Reviewing changes to a nanobody against the transcriptional regulator MntR

The surface of MntR covered by this nanobody is mostly helical and rich in charge, with acidic side chains set among arginines and histidines. The starting binder lays all three of its CDR loops against it.

Target sequence: MTATRTEQYIETIYEIVKKKGYARVKDVSQVLEVGLSAVSEMFKKLDEEGYVNYEKYGGVTLTDNGEKLAIKLSEKHRTLREFLIILGIDEKMADDEACEIEHVVKRETMDRLTKFVDFIHRHENPLWLERFKEYYETGKLDECPRTIKKRKDTKH

Starting nanobody: QVQLQESGGGLVQAGGSLRLSCAASGRYRSLSGMGWFRQAPGKEREFVTAIRLISDYANYADSVKGRFTISRDNAKNTAYLQMNSLKPEDTAVYYCAGTGGILRRDPKNYSYWGQGTQVTVSS

Backbone model:
Amino acid sequence: MTATRTEQYIETIYEIVKKKGYARVKDVSQVLEVGLSAVSEMFKKLDEEGYVNYEKYGGVTLTDNGEKLAIKLSEKHRTLREFLIILGIDEKMADDEACEIEHVVKRETMDRLTKFVDFIHRHENPLWLERFKEYYETGKLDECPRTIKKRKDTKH
Amino acid sequence: QVQLQESGGGLVQAGGSLRLSCAASGRYRSLSGMGWFRQAPGKEREFVTAIRLISDYANYADSVKGRFTISRDNAKNTAYLQMNSLKPEDTAVYYCAGTGGILRRDPKNYSYWGQGTQVTVSS
Repeated sequence: MTATRTEQYIETIYEIVKKKGYARVKDVSQVLEVGLSAVSEMFKKLDEEGYVNYEKYGGVTLTDNGEKLAIKLSEKHRTLREFLIILGIDEKMADDEACEIEHVVKRETMDRLTKFVDFIHRHENPLWLERFKEYYETGKLDECPRTIKKRKDTKH
Repeated sequence: QVQLQESGGGLVQAGGSLRLSCAASGRYRSLSGMGWFRQAPGKEREFVTAIRLISDYANYADSVKGRFTISRDNAKNTAYLQMNSLKPEDTAVYYCAGTGGILRRDPKNYSYWGQGTQVTVSS
């Protein structure tokens, strides 16, 4: 069982459980578009690995370990989503794409993205982001006002 | 979407403490931050504090720094506001707010709002 497949199931179970109190095989099958027997088999494996509590009739809930993993995945999702919003992607597209990307991004990349997004939050209204947005829209990059002023001051 | 519900408001004596809670339901992972705004009668809604949901970064209005502490518990989809050394001027309706974008002090940057909870600080 790959880490990505485990993550997809745990994340899906977490969202369903937060809404309904438990996740049934049918619920997860619909969300992941996977057959009922494959979901049932995965529920057994996740139970054996200590991520879920599996009851045949009631479906699953998360264990403490399952919940911790789900929260960590939620944090990856938020980081990736916020990064895309910083780039100028609308909130809905950013949310959808973060869901797809979060399972493949490795720890080192996530650590750097986390620090970058945190840096942006701490530095309100960074001029370079405004210049980037203008560049994206027009394809033009105006010279920095400080560079223009310095060049004028030194010309004869 | 996300629904927010505050609790913990009430009447308290000046110098006292109160703890507000804000429970989020719905798509919590779509939130990047949560915070509080407050509104006294006849005044505009003003920023109190906000916290990012994936770090310890929090921002506070100058009037509450050192007295109020915001925290979050992502396992419970809940943010908390610990209010210490309360003053009569802290009297207001306190609104929980949530955003999916970058944390700002402007209420226009927050898409999700609770119903408000009354905090009254007596002399």

All structures and binding outcomes here come from computational prediction, and none has been measured. Nanobody residues are numbered sequentially, without an antibody numbering scheme. Each round makes changes to the binder on the baseline, meaning the best design so far.

At the start, the binder's CDR1 forms salt bridges from Arg27 to target Asp95 and from Arg29 to target Glu11 and Glu102, while its backbone hydrogen-bonds to target Arg78 and Arg81. In CDR2, Arg52 pairs with target Glu82 and Asp118. CDR3 reaches target Arg81 and His121.

Round 1 makes Ser32Asn, Tyr57Trp and Leu103Gln: predicted binding deteriorates versus the baseline. Ser32 in CDR1 rests against target Glu82, Tyr57 in CDR2 lies on target Arg122, and Leu103 in CDR3 only grazes target His121. The larger side chains at 32 and 57 may crowd their sites, but the variant has no reliable pose in which to check this. The starting design stays.

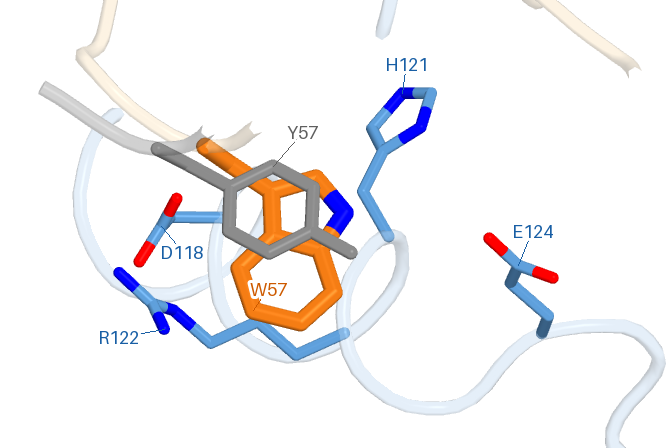
Tyr57Trp near target Asp118, His121, Arg122 and Glu124, with the old side chain gray, the new one orange and target residues blue. Dashes in these pictures mark polar contacts in a single prediction; only those that persist from model to model count as bonds in the text.

In round 2, the Ser30Asn variant is predicted to bind about as tightly as the baseline. This CDR1 position keeps its backbone hydrogen bond to target Arg81, now also leans against that residue, and exchanges a hydrogen bond to target Asp95 for one to His77. One polar partner seems to compensate for another, and new CDR2 contacts bring no net gain. Ser30 stays.

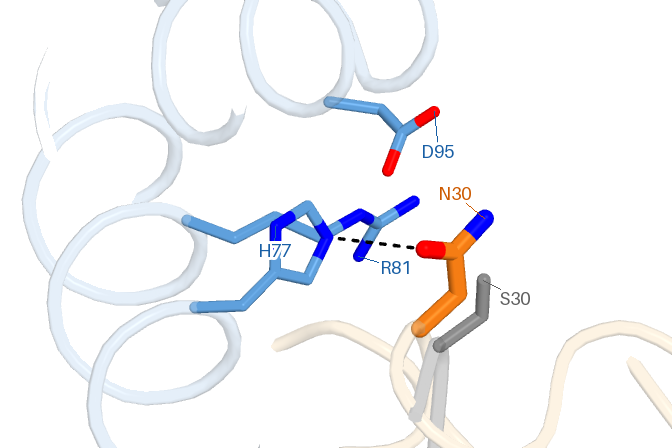
Ser30Asn with target His77, Arg81 and Asp95.

With Arg29Ser in round 3, the model suggests that the binder holds the target more strongly than the baseline does. Position 29 gives up its salt bridges to target Glu11 and Glu102 and its contact with His77, making a backbone hydrogen bond to Arg81 instead. Elsewhere, binder Asn59 and Arg105 reach target Glu124, and the backbone of binder Asn74 bonds to target Lys18. Losing salt bridges would normally be a cost, so the benefit may come from the binder settling differently. This becomes the baseline.

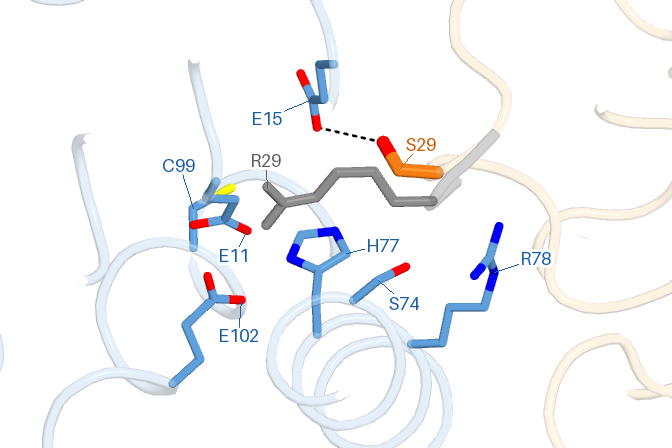
Arg29Ser with target Glu11, His77, Arg78 and Glu102.

Round 4 assesses Ser29Arg, Arg52Thr and Gly100Ser; the binder is predicted to outperform the baseline. The restored Arg29 again pairs with target Glu11 and lies against His77. Thr52 drops the arginine's salt bridges to target Glu82 and Asp118 but still touches His121, while binder Ile54 moves onto target Val117 and Asp118, and Ser55 hydrogen-bonds to Asp118. A shorter residue at 52 may let CDR2 sit closer to this helix. In CDR3, Ser100 supplies a hydroxyl that glycine lacks and bonds to target Glu91. No single change can take the credit, and all three carry forward.

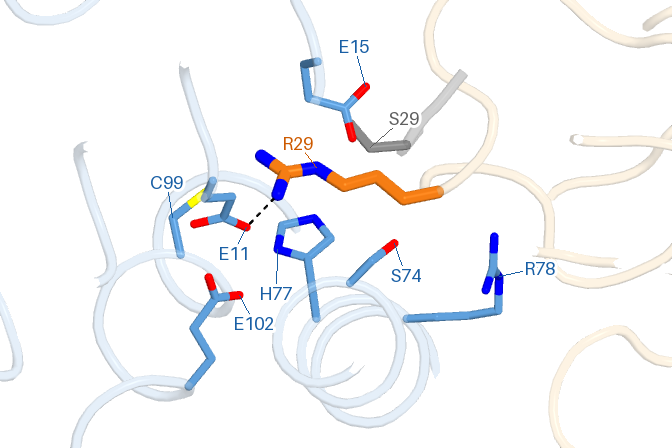
Ser29Arg with target Glu11, His77, Arg78 and Glu102.

Round 5 makes Ser32Gly, Tyr57Ser and Ser100Ile: computed binding falls sharply, and no dependable pose emerges. The changes remove the side chain touching target Glu82, the ring lying on His121 and Arg122, and the hydroxyl bonded to Glu91. Any of these losses could matter. The baseline is kept.

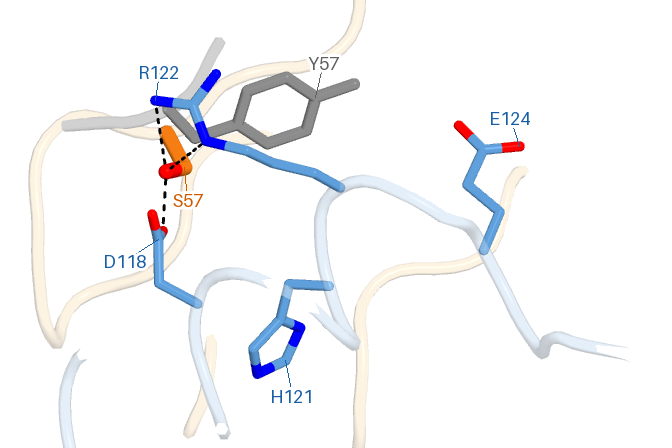
Tyr57Ser near target Asp118, His121, Arg122 and Glu124.

In round 6, the complex carrying Ser55Tyr and Arg104Tyr is expected to be less tight than the baseline's. Tyr55 replaces the serine's hydrogen bond to target Asp118 with one to Thr79 and spreads over Thr114, Val117, Asp118 and His121. Tyr104 in CDR3 rests on target Glu124 and Asn125, where arginine merely brushed Asn125. However, binder Ile54 loses Val117 and Asp118, so the ring at 55 may be displacing a useful neighbor. Neither change is kept.

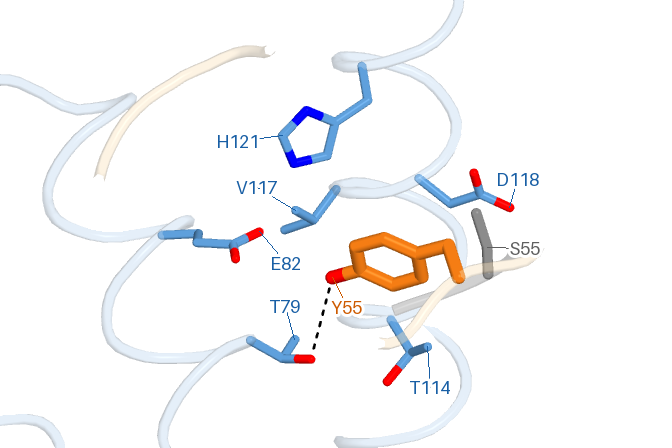
Ser55Tyr with target Thr79, Thr114, Val117, Asp118 and His121.

The Ile102Leu variant of round 7 appears, in the model, to bind more strongly than the baseline. This CDR3 side chain shifts from target Ile120 and His121 to Ile86. Leucine branches farther from the backbone than isoleucine, which may suit that hydrophobic spot. Binder Ser30 also regains its bond to target Asp95, and Ile54 trades target Arg78 and Asp118 for Thr79 and Thr114, while framework Asn77 lets go of target Lys18. Leu102 joins the baseline.

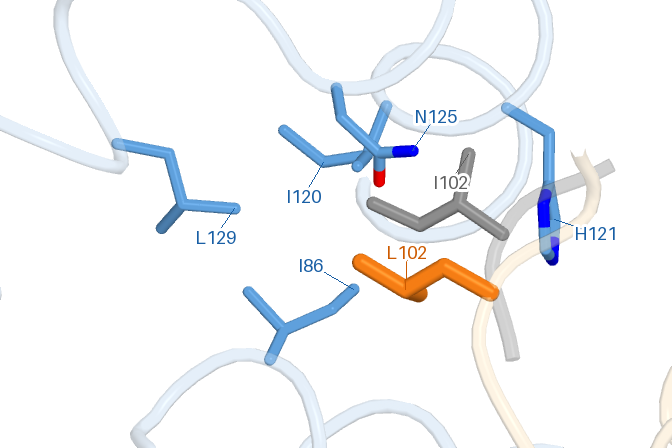
Ile102Leu with target Ile86, Ile120 and His121.

Round 8 assesses Arg29Pro, Ser32Asp and Thr52Ile; the binder is predicted to underperform the baseline badly, with no trustworthy pose. Proline cannot make Arg29's salt bridges to target Glu11 and Glu102, and it constrains the CDR1 backbone. Asp32 would put a negative charge beside target Glu82, and Ile52 adds bulk by His121. These are plausible causes that the round cannot separate. All are dropped.

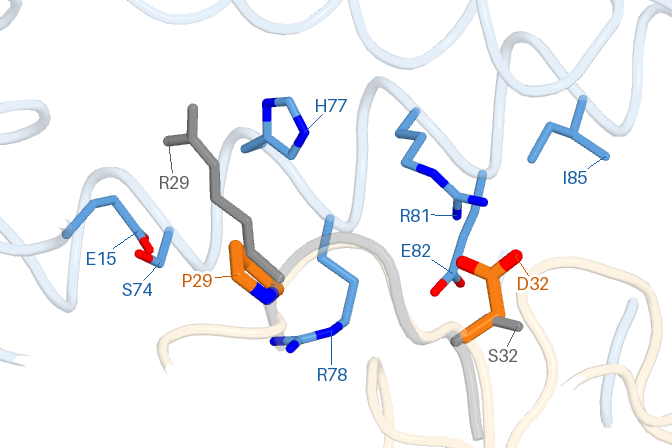
Arg29Pro and Ser32Asp laid onto the earlier design's pose, near target His77, Arg78, Arg81 and Glu82.

Round 9 makes Arg29Ser and Ser55Asn: predicted binding deteriorates greatly versus the baseline. Ser29 loses the salt bridges to target Glu11 and Glu102 and only skims the helix around His77. Asn55 still touches target Asp118 but no longer hydrogen-bonds to it, and binder Ser30 loses its bond to target Asp95. Arg29Ser helped in round 3, so serine is not inherently unsuitable there. Either Asn55 is costly, or Arg29 matters more now that positions 52, 100 and 102 have changed. The baseline stands.

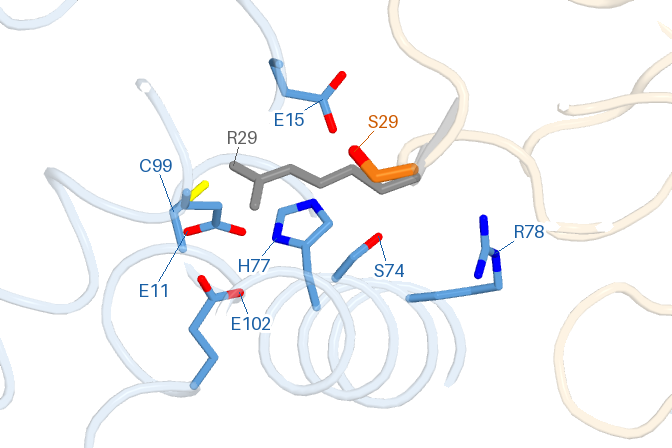
Arg29Ser with target Glu11, Ser74, His77, Arg78 and Glu102.

In round 10, the Asn109Ser variant is modelled as binding about as tightly as the baseline. Neither side chain at this CDR3 position makes a lasting contact with the target, which fits the neutral result. Binder Ser55 eases away from target Asp118 at no apparent cost. Asn109 stays.

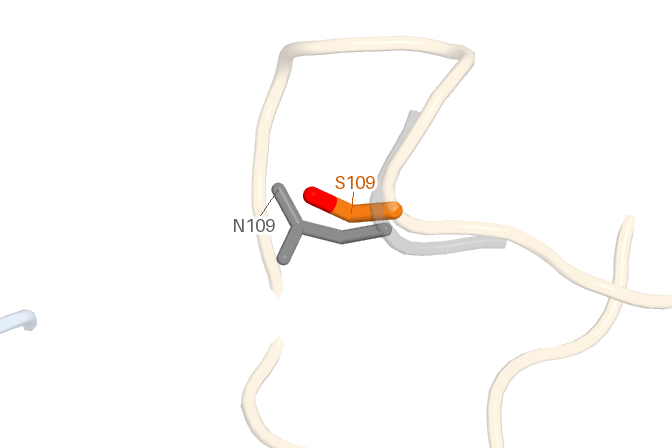
Asn109Ser, with no target residue close enough to draw.

With Leu31Asn, Ser100Pro and Arg105Lys in round 11, the predicted hold on the target is much weaker than the baseline's. Asn31 in CDR1 keeps the backbone bond to target Arg78, and position 105 in CDR3 has no persistent contact either way. Pro100 keeps the backbone bond to target Arg81 but can only lean on Glu91, where serine hydrogen-bonded. Binder Asn59 also loses its bond to target Glu124, although Ser32 gains bonds to target Arg81 and Glu82. The missing hydroxyl may contribute, as may altered loop shapes. None is kept.

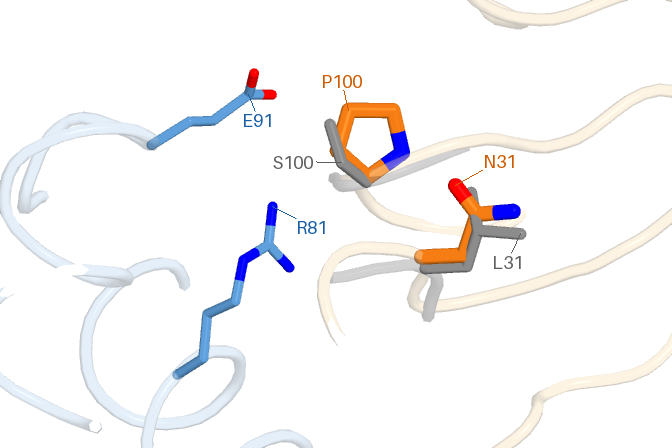
Ser100Pro and Leu31Asn, with target Arg81 and Glu91.

Round 12 assesses Gly101Thr; the binder performs like the baseline in the prediction. Threonine gives this CDR3 position real contact with target Glu91, which glycine hardly reaches. Binder Ile54 shifts its contacts, while Ser55 loosens against target Asp118 and Arg104 leaves target Asn125, so gains and losses may cancel. The baseline keeps Gly101.

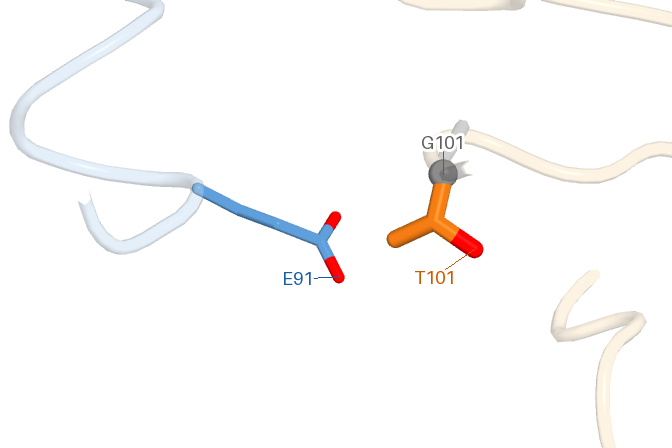
Gly101Thr beside target Glu91.

Round 13 makes Ser30Lys, Tyr57Glu and Leu103Tyr: predicted binding drops steeply, and the model finds no convincing pose. Lys30 replaces the small hydrogen-bond partner of target Asp95 with a long cation near Arg81. Glu57 removes the ring from target His121 and Arg122 and brings an acid near Asp118. Tyr103 enlarges a residue at the edge of the interface. Repulsion and lost packing are both possible, and the baseline is unchanged.

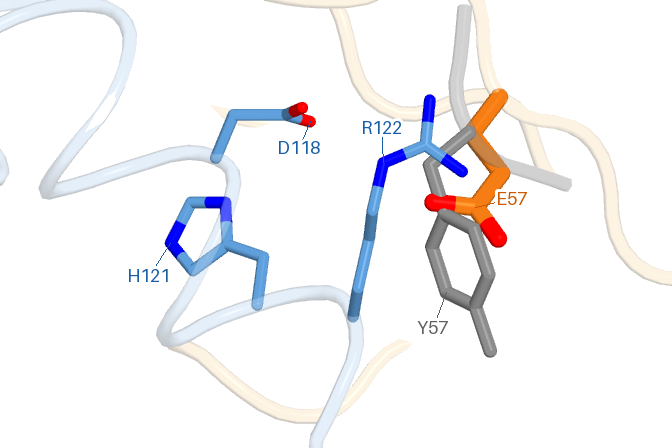
Tyr57Glu near target Asp118, His121 and Arg122.

In round 14, the variant with Ile54Asn and Ser100Tyr is predicted to bind less tightly than the baseline. Asn54 leaves target Thr114 and Val117 and hydrogen-bonds to Arg78, Thr79 and the Glu75 backbone. Tyr100 keeps the backbone bond to target Arg81 but touches Glu91 without bonding to it. Even with a new salt bridge from binder Asp56 to target Arg122, the added polar contacts apparently fail to repay what is lost. Both changes are dropped.

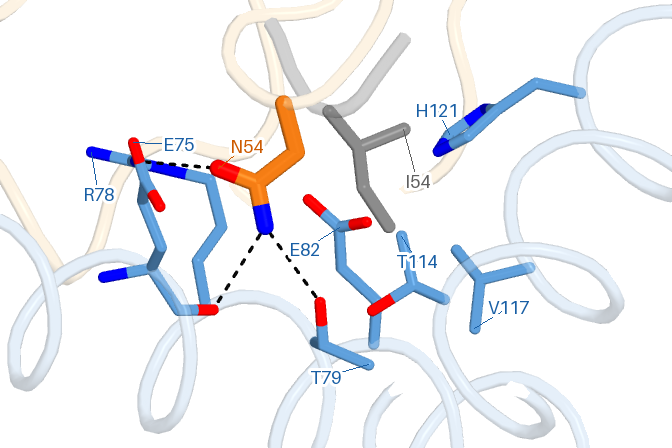
Ile54Asn with target Glu75, Arg78, Thr79, Thr114 and Val117.

The Ser100Thr variant of round 15 seems, by computation, to bind about as strongly as the baseline. Threonine preserves the bonds to target Arg81 and Glu91, consistent with a small hydroxyl side chain being what suits this site. Binder Leu102 slips off target Ile86 without a clear penalty, which cautions against crediting that contact alone for round 7. Ser100 stays.

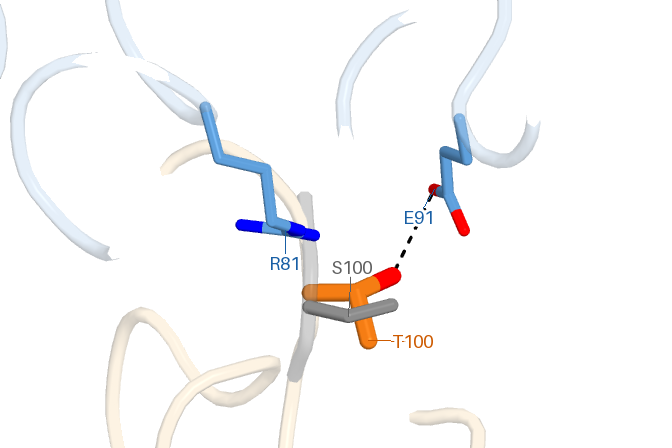
Ser100Thr with target Arg81 and Glu91.

Round 16 assesses Thr99Ile and Gly101Thr; the binder is predicted to outperform the baseline. Thr101 again rests on target Glu91, and binder Tyr28 gains contact with target Arg78. Since Gly101Thr alone was neutral, the gain points to Ile99, by itself or together with Thr101. Yet position 99 has no sustained target contact before or after, so the contacts do not explain its role; it may support the shape of CDR3. Both changes carry forward.

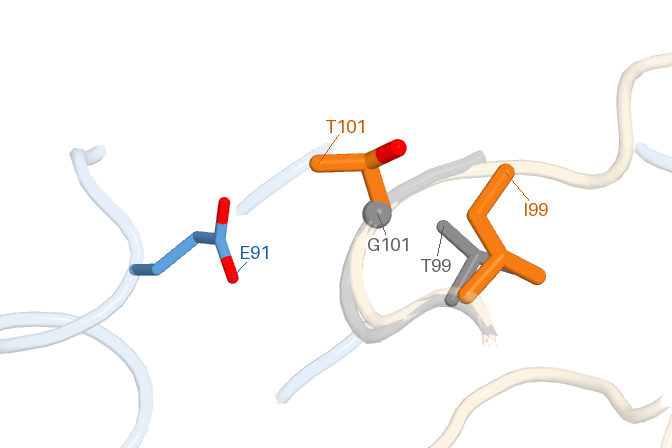
Gly101Thr and Thr99Ile, with target Glu91.

This design is the best overall, differing from the start by Arg52Thr, Thr99Ile, Gly100Ser, Gly101Thr and Ile102Leu. Its predicted binding is far better than the starting design's, though confidence in the modelled interface is only moderate.

Final nanobody: QVQLQESGGGLVQAGGSLRLSCAASGRYRSLSGMGWFRQAPGKEREFVTAITLISDYANYADSVKGRFTISRDNAKNTAYLQMNSLKPEDTAVYYCAGISTLLRRDPKNYSYWGQGTQVTVSS

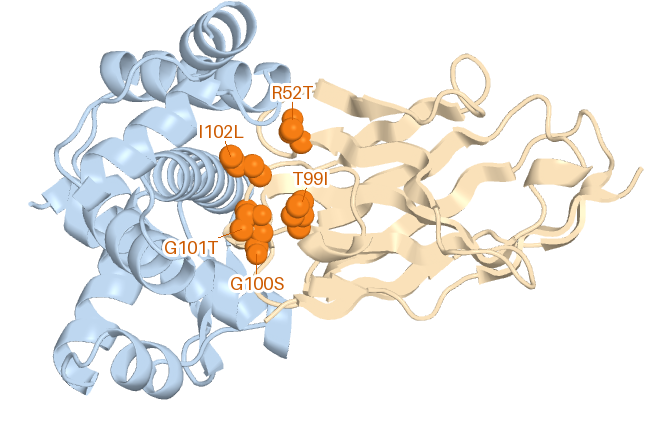
The whole final complex, with the target pale blue, the binder pale orange and side chains that differ from the start as orange spheres.

For this surface, the predictions favor a CDR1 whose backbone bonds to target Arg78 and Arg81, with Arg27 facing target Asp95 and small polar residues at 30 and 32. Arg29 pairs with target Glu11 and Glu102, though its value may depend on the rest of the binder. In CDR2, the best design has a compact residue at 52, a hydrophobic one at 54 against target Val117, serine at 55 for Asp118, and tyrosine at 57 over His121 and Arg122. In CDR3, the predictions favor serine or threonine at 100 for target Glu91, leucine at 102 near Ile86 and His121, and Ile99 together with Thr101.

The predictions argue against replacing binder Ser32 or Tyr57, enlarging Ser55, making position 54 polar, or putting isoleucine, proline or tyrosine at 100. Each of these was tested only alongside other changes, so the warnings are provisional. Despite the target's many charges, extra salt bridges and hydrogen bonds do not reliably improve predicted binding, and side chains that fit without displacing their neighbors appear the better choice.